Mutating a nanobody against CutA

The target is the divalent-cation tolerance protein CutA: MAYITIYSTYPNIKDAKKIATILLDKHLIACANFFPIESMYHRKGKTETAKEIVALYKTQKKHRKTIQKEIIQYHSYEIPCIIKLDMEANPSYQERITKETI

The starting nanobody, numbered sequentially rather than by an antibody scheme, is: QVQLQESGGGLVQAGDSLRLSCAASGRTFSRLVMGWFRQAPGKEREFVAGIGWNGISTHYADFVKGRFTISRDNVKNTVYLQMNSLKPEDTAVYYCAAGSVRNIYDIATDVDYWGQGTQVTVSS

In silico complex, binder last:
């Protein structure tokens, strides 16, 4: 059984929590962690910065595509980033992920 | 280019409901964030509501939250503002707005296209 973390960004904590709640309620993730970041990128020919919130979702690989679809549907960005990170955790934590994301 | 045409304004009594519509001409409607603004006599135009590309994500100004609902129909290229429990303070010209923005919140400050406006008058 393969486990992943999904990295996704949001314009504020309220949005991050809204989407995390949807995913938790559908049993698609075991937990979400949030932390603030500062982002840099190009837009319309210039360098822009923005404050964002990263959410890290702990889940099973089998749920990746469903989670992506849910995030895209509810996200406030036109093109949200949704990055899969393969991971290995301690066995008891992996059991928790499996139990919470059936 | 996008052209926006509002309709549905009028004179109503306090406590009444009113539904504004905004028809968009153009084939890029689904790539735009849509919004509503209003301007009362002698005041600055102010943000009312915004709605994202698929019609699910919304954002409201604090003063209208709970009374107004924004929605969109990407088949009909139309955006709506359902206004309930209207107050005399809601009297204003209401403008449809559209923008090619990164997120739904940016429509409040970064508008690419404006409608002509429709008058809403709420009498006591």
């Amino acid at each position: 059984m393969a486990y992943i973390t999904i990295y996704s960004t949001y314009p504020n904590i309220k949005d991050a929590k809204k989407i995390a709640t949807i995913l938790l309620d559908k049993h698609l993730i075991a937990c979400a962690n949030f932390f603030p970041i500062e982002s840099m990128y190009h837009r319309k020919g210039k360098t822009e910065t923005a404050k964002e919130i990263v959410a890290l979702y702990k889940t099973q690989k089998k749920h990746r595509k469903t989670i992506q679809k849910e995030i895209i549907q509810y996200h406030s960005y036109e093109i949200p980033c949704i990055i899969k990170l393969d991971m290995e955790a301690n066995p008891s934590y992996q059991e928790r992920i499996t139990k919470e994301t059936i | 280019q996008v052209q926006l045409q509002e309709s549905g304004g009028g004179l109503v009594q306090a406590g009444d409901s009113l539904r504004l519509s905004c028809a968009a001409s153009g084939r890029t409607f689904s790539r735009l964030v849509m919004g509503w603004f209003r301007q009362a006599p002698g005041k600055e135009r102010e943000f009312v509501a915004g709605i994202g590309w698929n019609g699910i994500s919304t954002h409201y100004a604090d003063f209208v939250k709970g009374r107004f609902t924004i929605s969109r129909d990407n088949v009909k290229n139309t955006v709506y503002l359902q206004m309930n429990s209207l107050k005399p303070e809601d009297t204003a010209v209401y403008y449809c707005a559209a923008g090619s923005v990164r997120n739904i919140y940016d429509i409040a400050t970064d508008v690419d296209y404006w409608g002509q406006g429709t008058q809403v008058t709420v009498s006591s």

All structures and binding outcomes here are computational predictions, and none has been measured.

1. The first mutant carries R31K, V101G and N103G. In the starting nanobody, our initial working design, R31 in CDR1 grazes target E78, while in CDR3 V101 brushes target R43 and E78 and N103 rests against target Y77. With these mutations in place, the binder is predicted to underperform the working design. It has no reliable pose to inspect. Two glycines might loosen CDR3, but the mutations cannot be judged separately.

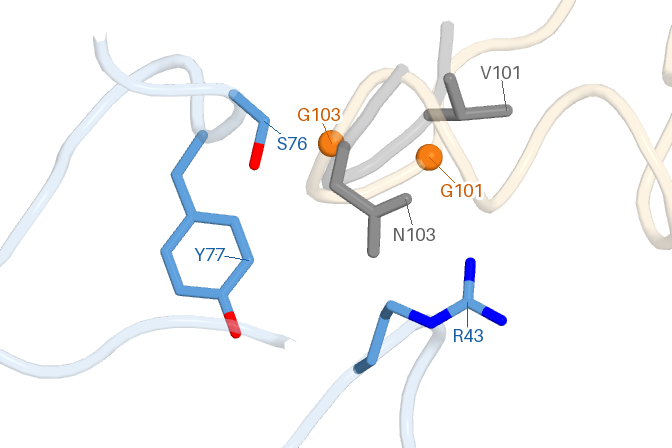
N103G and V101G near target R43, S76 and Y77, with old side chains gray, new ones orange and target residues blue. The close-ups each come from a single predicted structure, whose polar contacts are dashed; some don't hold up in repeat predictions, and the text doesn't count them.

2. Next come I56V, V101W and I104Q. I56 in CDR2 lies against target Q73 and Y74, V101 makes only glancing contact, and I104 in CDR3 sits against target S76, their backbones hydrogen-bonded. The modelled interface is much less stable, and no dependable placement emerges. The bulky tryptophan could crowd the loop, though either companion mutation could be responsible.

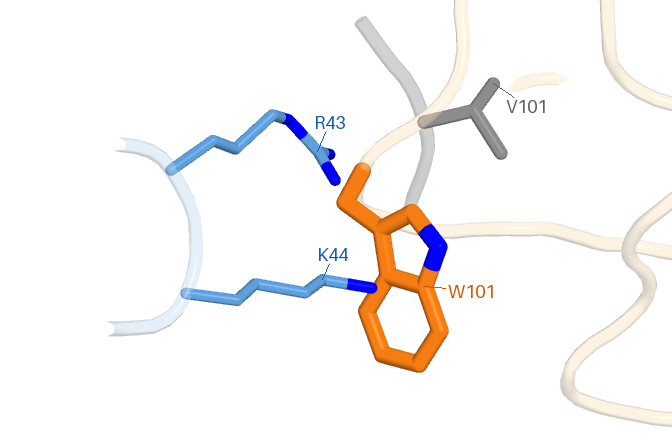
V101W laid onto the earlier design's pose, with target R43 and K44.

3. This mutant combines R31N, I56V and N103L, altering the light touch on target E78, the contact with target Q73 and Y74, and the contact with target Y77, respectively. Predicted binding is sharply reduced. Without a trustworthy pose, the contacts offer no explanation.

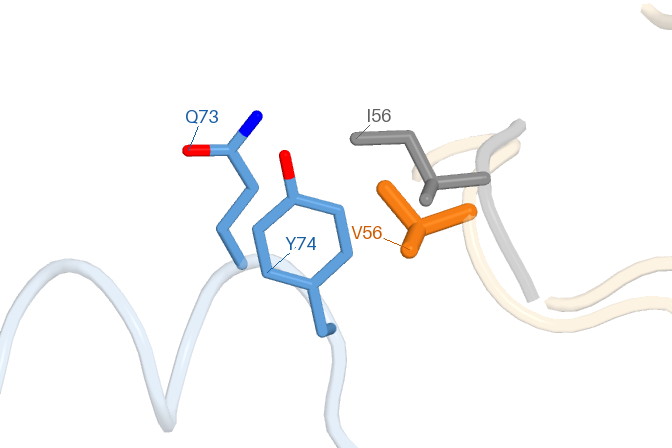
I56V overlaid on the earlier design's pose, beside target Q73 and Y74.

4. N103D alone turns the amide resting on target Y77 into a carboxylate of nearly the same shape. It is a large loss for predicted binding, leaving no convincing pose. Since size hardly changes, I suspect the charge: aspartate is costly to strip of water against an aromatic ring, and its side chain cannot donate a hydrogen bond. The starting nanobody remains the working design.

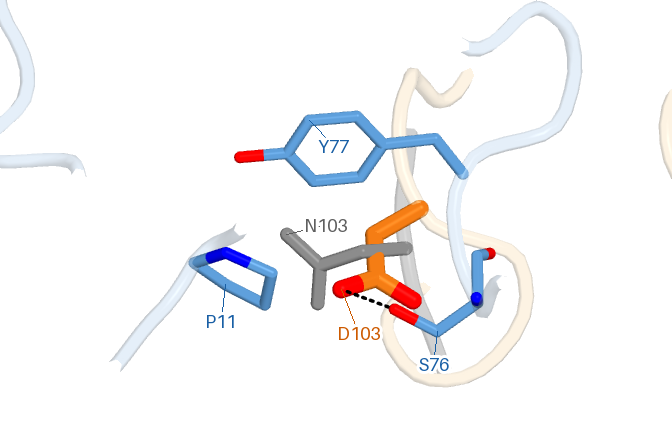
N103D with target P11, S76 and Y77.

5. D110E adds a methylene to a CDR3 acid that only just reaches target K44. The E110 form is predicted to perform better than the working design and replaces it. The glutamate makes a salt bridge with target R43, while binder R102 ceases to lean on that residue. The extra length probably brings the carboxylate within reach of a complementary charge.

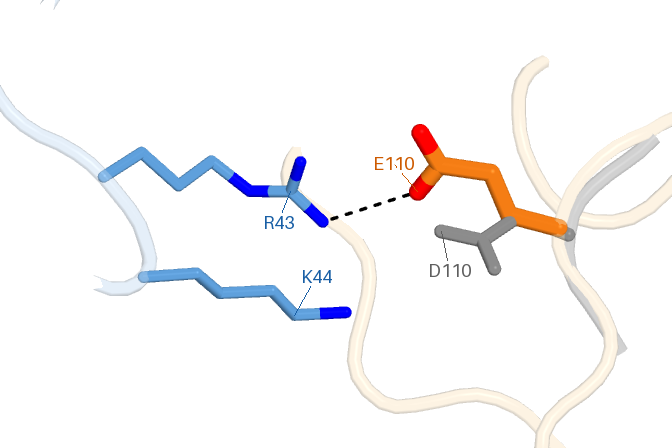
D110E with target R43 and K44.

6. G52N, I56V and A108S are tried together. Neither G52 in CDR2 nor A108 in CDR3 has a consistent target contact, while I56 touches target Q73 and Y74. This binder is expected to hold the target far less firmly, and it is dropped. It cannot be placed with confidence, so the cause stays open.

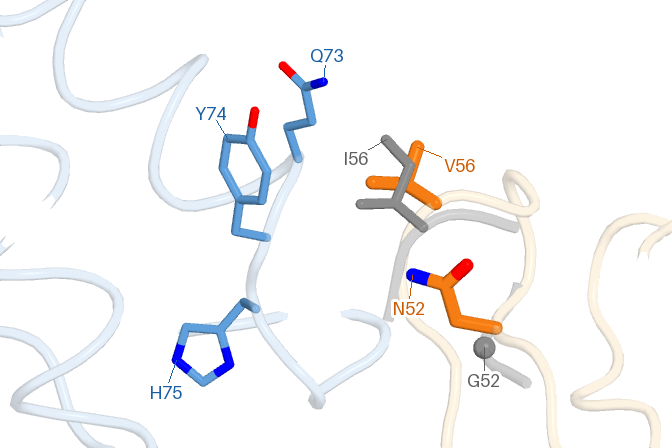
I56V and G52N with target Q73, Y74 and H75.

7. I56V is now paired with S57V. Next to the I56 contact with target Q73 and Y74, binder S57 hydrogen-bonds to the backbone of target Y74 and H75. With both valines in place, the binder is predicted to roughly match the working design, which stays. Both touch target Y74, and binder N103 gains a hydrogen bond to target S76. However, the S57 bonds disappear, as do binder R31's salt bridge to target E78 and binder S100's backbone bonds to target R43 and K44. Gains and losses plausibly cancel.

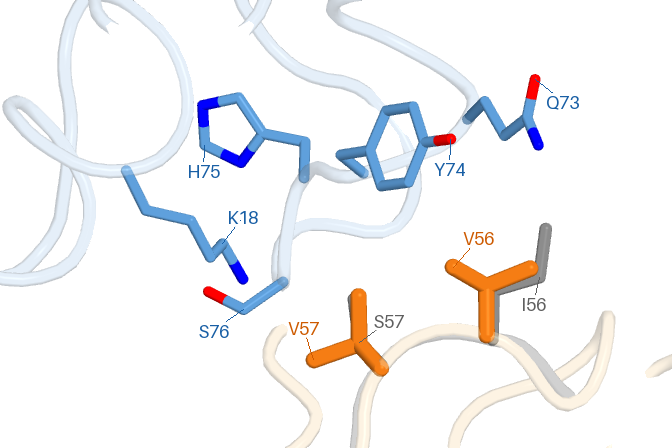
S57V and I56V with target K18, Q73, Y74, H75 and S76.

8. This mutant brings G52R, W53R and N103S. In CDR2, G52 has no regular partner and W53 lies against target Y77 and E78; N103 also touches that tyrosine. The modelled interface is more stable, and all three mutations are kept. R52 hydrogen-bonds to the backbone of target I72, H75 and Y77 and lies along target H75 through E78. Both arginines form salt bridges with target E78, which loses its bridge to binder R31 and gains contact with binder V33. S103 still touches target Y77. Arginine suits backbone carbonyls and a nearby acid, a likely source of the gain, though no single mutation is isolated.

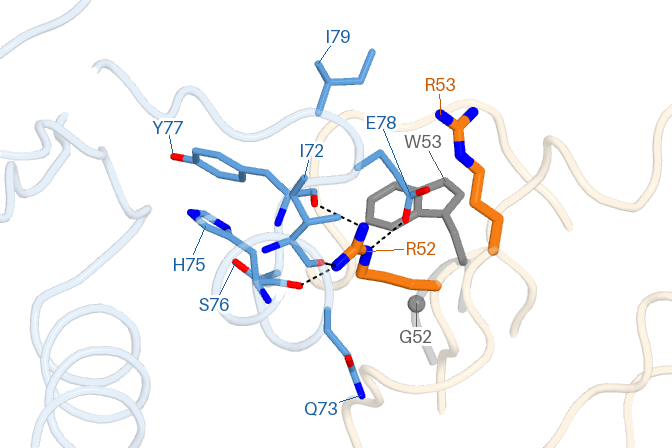
G52R and W53R with target I72, H75, S76, Y77 and E78.

9. I56V is made on its own, trimming a carbon from the side chain against target Q73 and Y74. Predicted binding is essentially unchanged, so I56 stays. Valine preserves both contacts, suggesting that the extra carbon is dispensable and that the earlier losses involving I56V owed more to its companions.

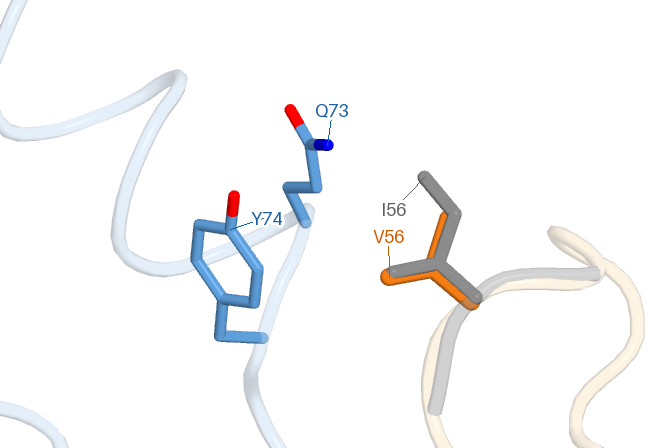
I56V with target Q73 and Y74.

10. S100Y puts an aromatic ring at a CDR3 position whose backbone hydrogen-bonds to target R43 and K44. The mutation is computed to be about neutral for binding and is not adopted. Y100 retains the backbone bond to target R43, loses the other and adds no contact, so its ring probably finds nothing to engage.

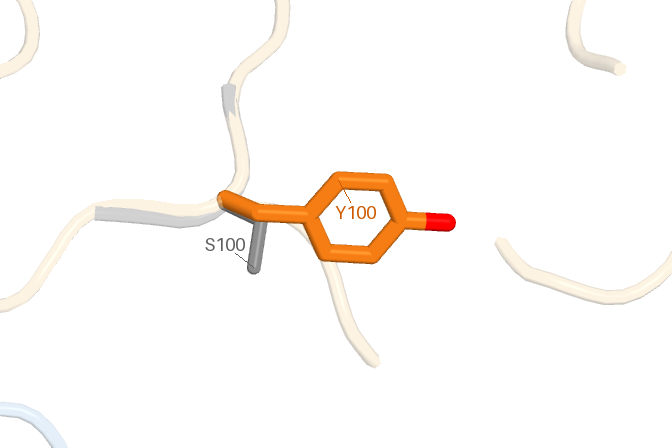
S100Y, with no target residue close enough to be drawn.

11. S57P replaces the serine that now hydrogen-bonds to the backbone of target Q73, Y74 and H75. The proline form is predicted to perform far worse than the working design. P57 rests on target Y74 and makes none of those bonds. Valine also gave up the serine's bonds in mutant 7 without a net penalty, so the likelier trouble is proline's constrained backbone or missing amide hydrogen.

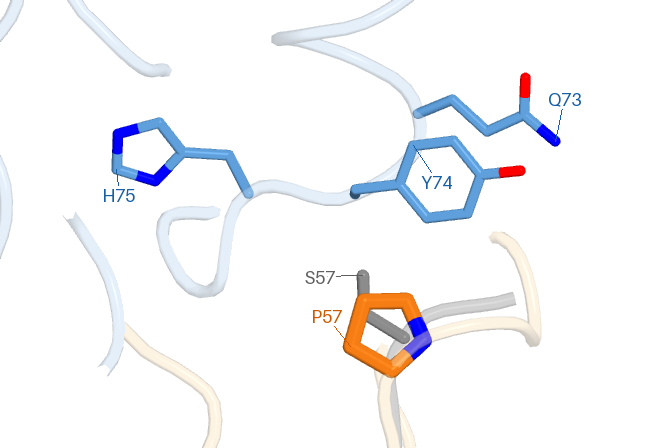
S57P with target Q73, Y74 and H75.

12. Y105D changes a CDR3 tyrosine that lies against target P11, D15 and S76 and hydrogen-bonds to that aspartate. The binder is expected to grip the target much less firmly, so Y105 stays. The new carboxylate sits close to target D15, and binder I56 loses contact with target Y74. Charge repulsion probably compounds the loss of the ring and its hydrogen bond.

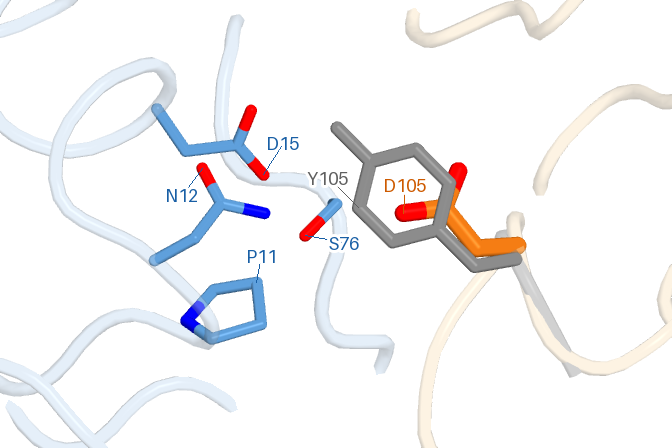
Y105D with target P11, N12, D15 and S76.

13. V33T and S100D come together. V33 in CDR1 touches target E78, and S100 bonds through its backbone to target R43 and K44. With both in place, the binder is predicted to outbind the working design and takes over. T33 hydrogen-bonds to target E78, while D100 keeps the backbone bonds and settles against target K44. A hydroxyl beside an acid and an acid beside basic residues both make chemical sense, and either or both may supply the gain.

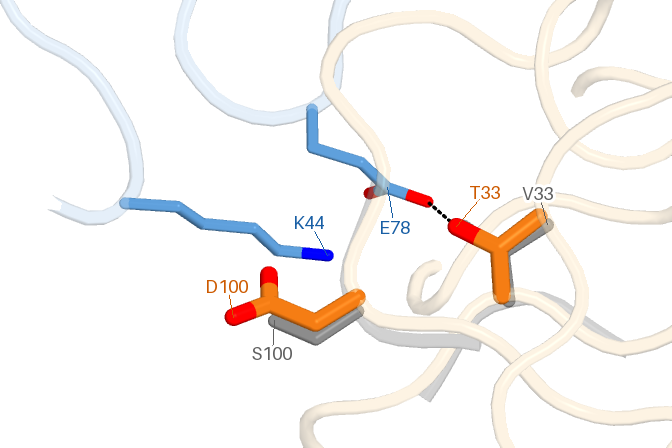
S100D and V33T with target K44 and E78.

14. S103N restores the original residue against target Y77, and I104V shortens the side chain against target S76. The modelled interface is about as stable as before, and neither mutation is kept. N103 adds contact and a hydrogen bond with target S76, V104 preserves the backbone pairing, and binder E110 gains a salt bridge with target K44. Meanwhile, binder R52 loses contact with target S76 and binder S57 loses its bond to target Q73, which may offset those gains.

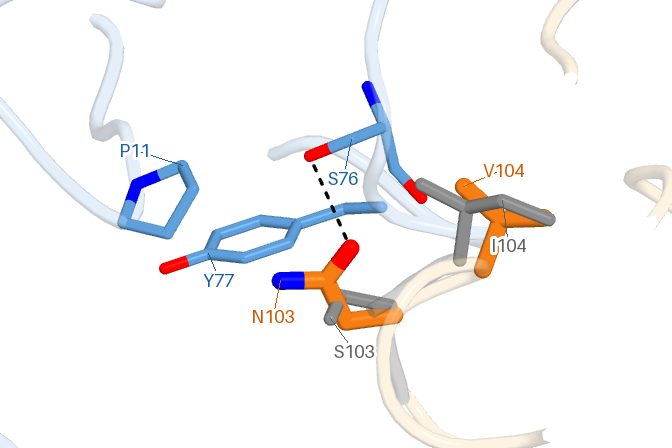
S103N and I104V with target P11, S76 and Y77.

15. D100G removes the side chain lying against target K44, and Y105F removes the hydroxyl from the tyrosine bonded to target D15. Predicted binding falls steeply, with no reliable pose. Losing that bond would fit the Y105D result, but glycine also removes a charge and may loosen CDR3, so the hydroxyl's importance remains unproven.

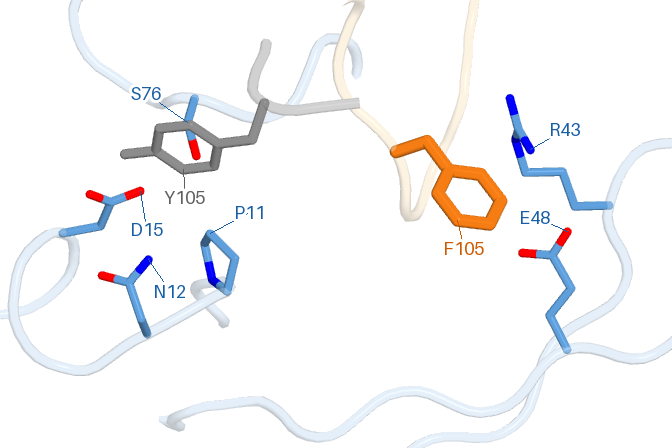
Y105F laid onto the earlier design's pose, near target P11, N12, D15 and S76.

16. This mutant combines N54D, D100Y and R102Y. N54 in CDR2 bonds to the backbone of target Q73, and D100 engages target R43 and K44. R102 in CDR3 lies against target Y41 and Y77, hydrogen-bonds to the former, forms a salt bridge with target E52 and pairs backbones with target E78. The combination is a large loss for predicted binding and is discarded. No credible pose results. Tyrosine was tolerated at binder position 100 earlier, so I suspect the loss of R102's network, although the other mutations may contribute.

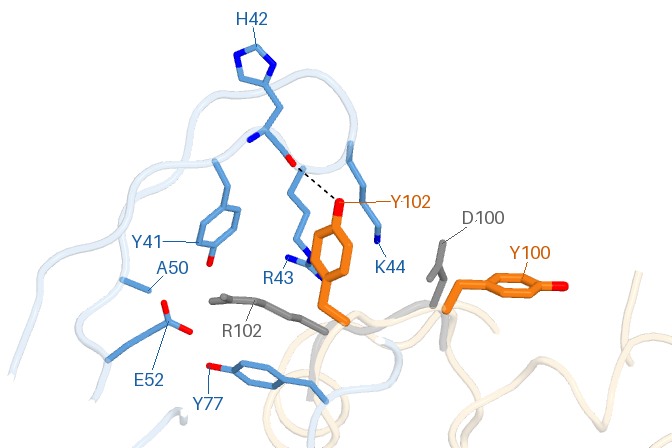
R102Y and D100Y with target Y41, R43, K44, E52 and Y77.

17. I56V and S57V are tried on the current working design, where I56 touches target Q73 and Y74 and S57 bonds to the backbone of target Q73 through H75. The double-valine form is predicted to perform better and becomes the working design. V56 keeps both contacts, and V57 exchanges the hydrogen bonds for contact with target Y74. These contacts alone do not explain why a pair that was neutral in mutant 7 now helps. Perhaps binder R52, by securing the neighbouring target backbone, makes the serine's bonds expendable.

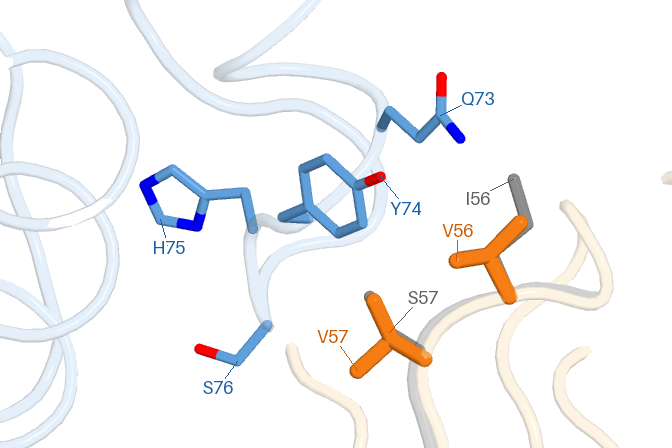
S57V and I56V with target Q73, Y74, H75 and S76.

Mutant 17 is the best design overall, with a confidently modelled interface and predicted binding far better than the starting nanobody's. It carries V33T, G52R, W53R, I56V, S57V, S100D, N103S and D110E.

Its sequence is: QVQLQESGGGLVQAGDSLRLSCAASGRTFSRLTMGWFRQAPGKEREFVAGIRRNGVVTHYADFVKGRFTISRDNVKNTVYLQMNSLKPEDTAVYYCAAGDVRSIYDIATEVDYWGQGTQVTVSS

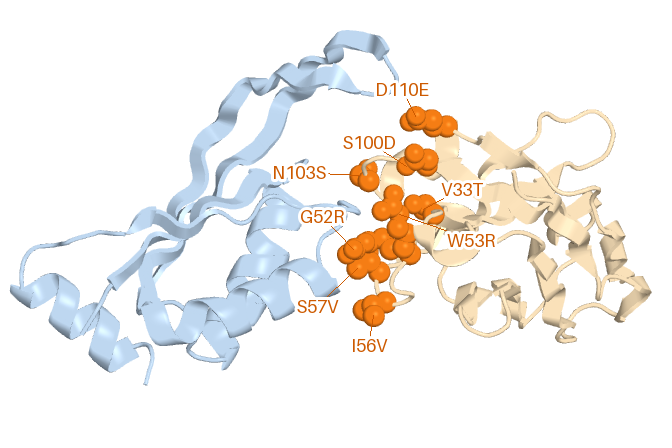
The whole final complex, with the target pale blue, the binder pale orange and side chains that differ from the start as orange spheres.

The predictions favor a binder that engages target I72 through E78, where a helix runs into a loop. Arginines at binder positions 52 and 53 and threonine at 33 surround target E78 with positive charge and hydrogen-bond donors, while binder R52, N54 and I104 bond to the target backbone. In that setting, small branched hydrophobic residues at binder positions 56 and 57 suit target Y74. These preferences come largely from combined mutations, so individual contributions remain uncertain.

In CDR3, the favored arrangement keeps R102 against target Y41, E52 and Y77, a small neutral polar residue at 103, isoleucine or valine at 104, and Y105 against target P11 and D15. Acids belong opposite target R43 and K44. Glutamate at binder position 110 has the clearest support and bridges to both in the final model, where binder D100 touches target K44 and binder D112 forms a salt bridge with it.

The predictions disfavor proline at binder position 57 and aspartate at 103 or 105. Less directly, they also argue against adding glycines to CDR3, replacing binder R102 or removing the hydroxyl of binder Y105.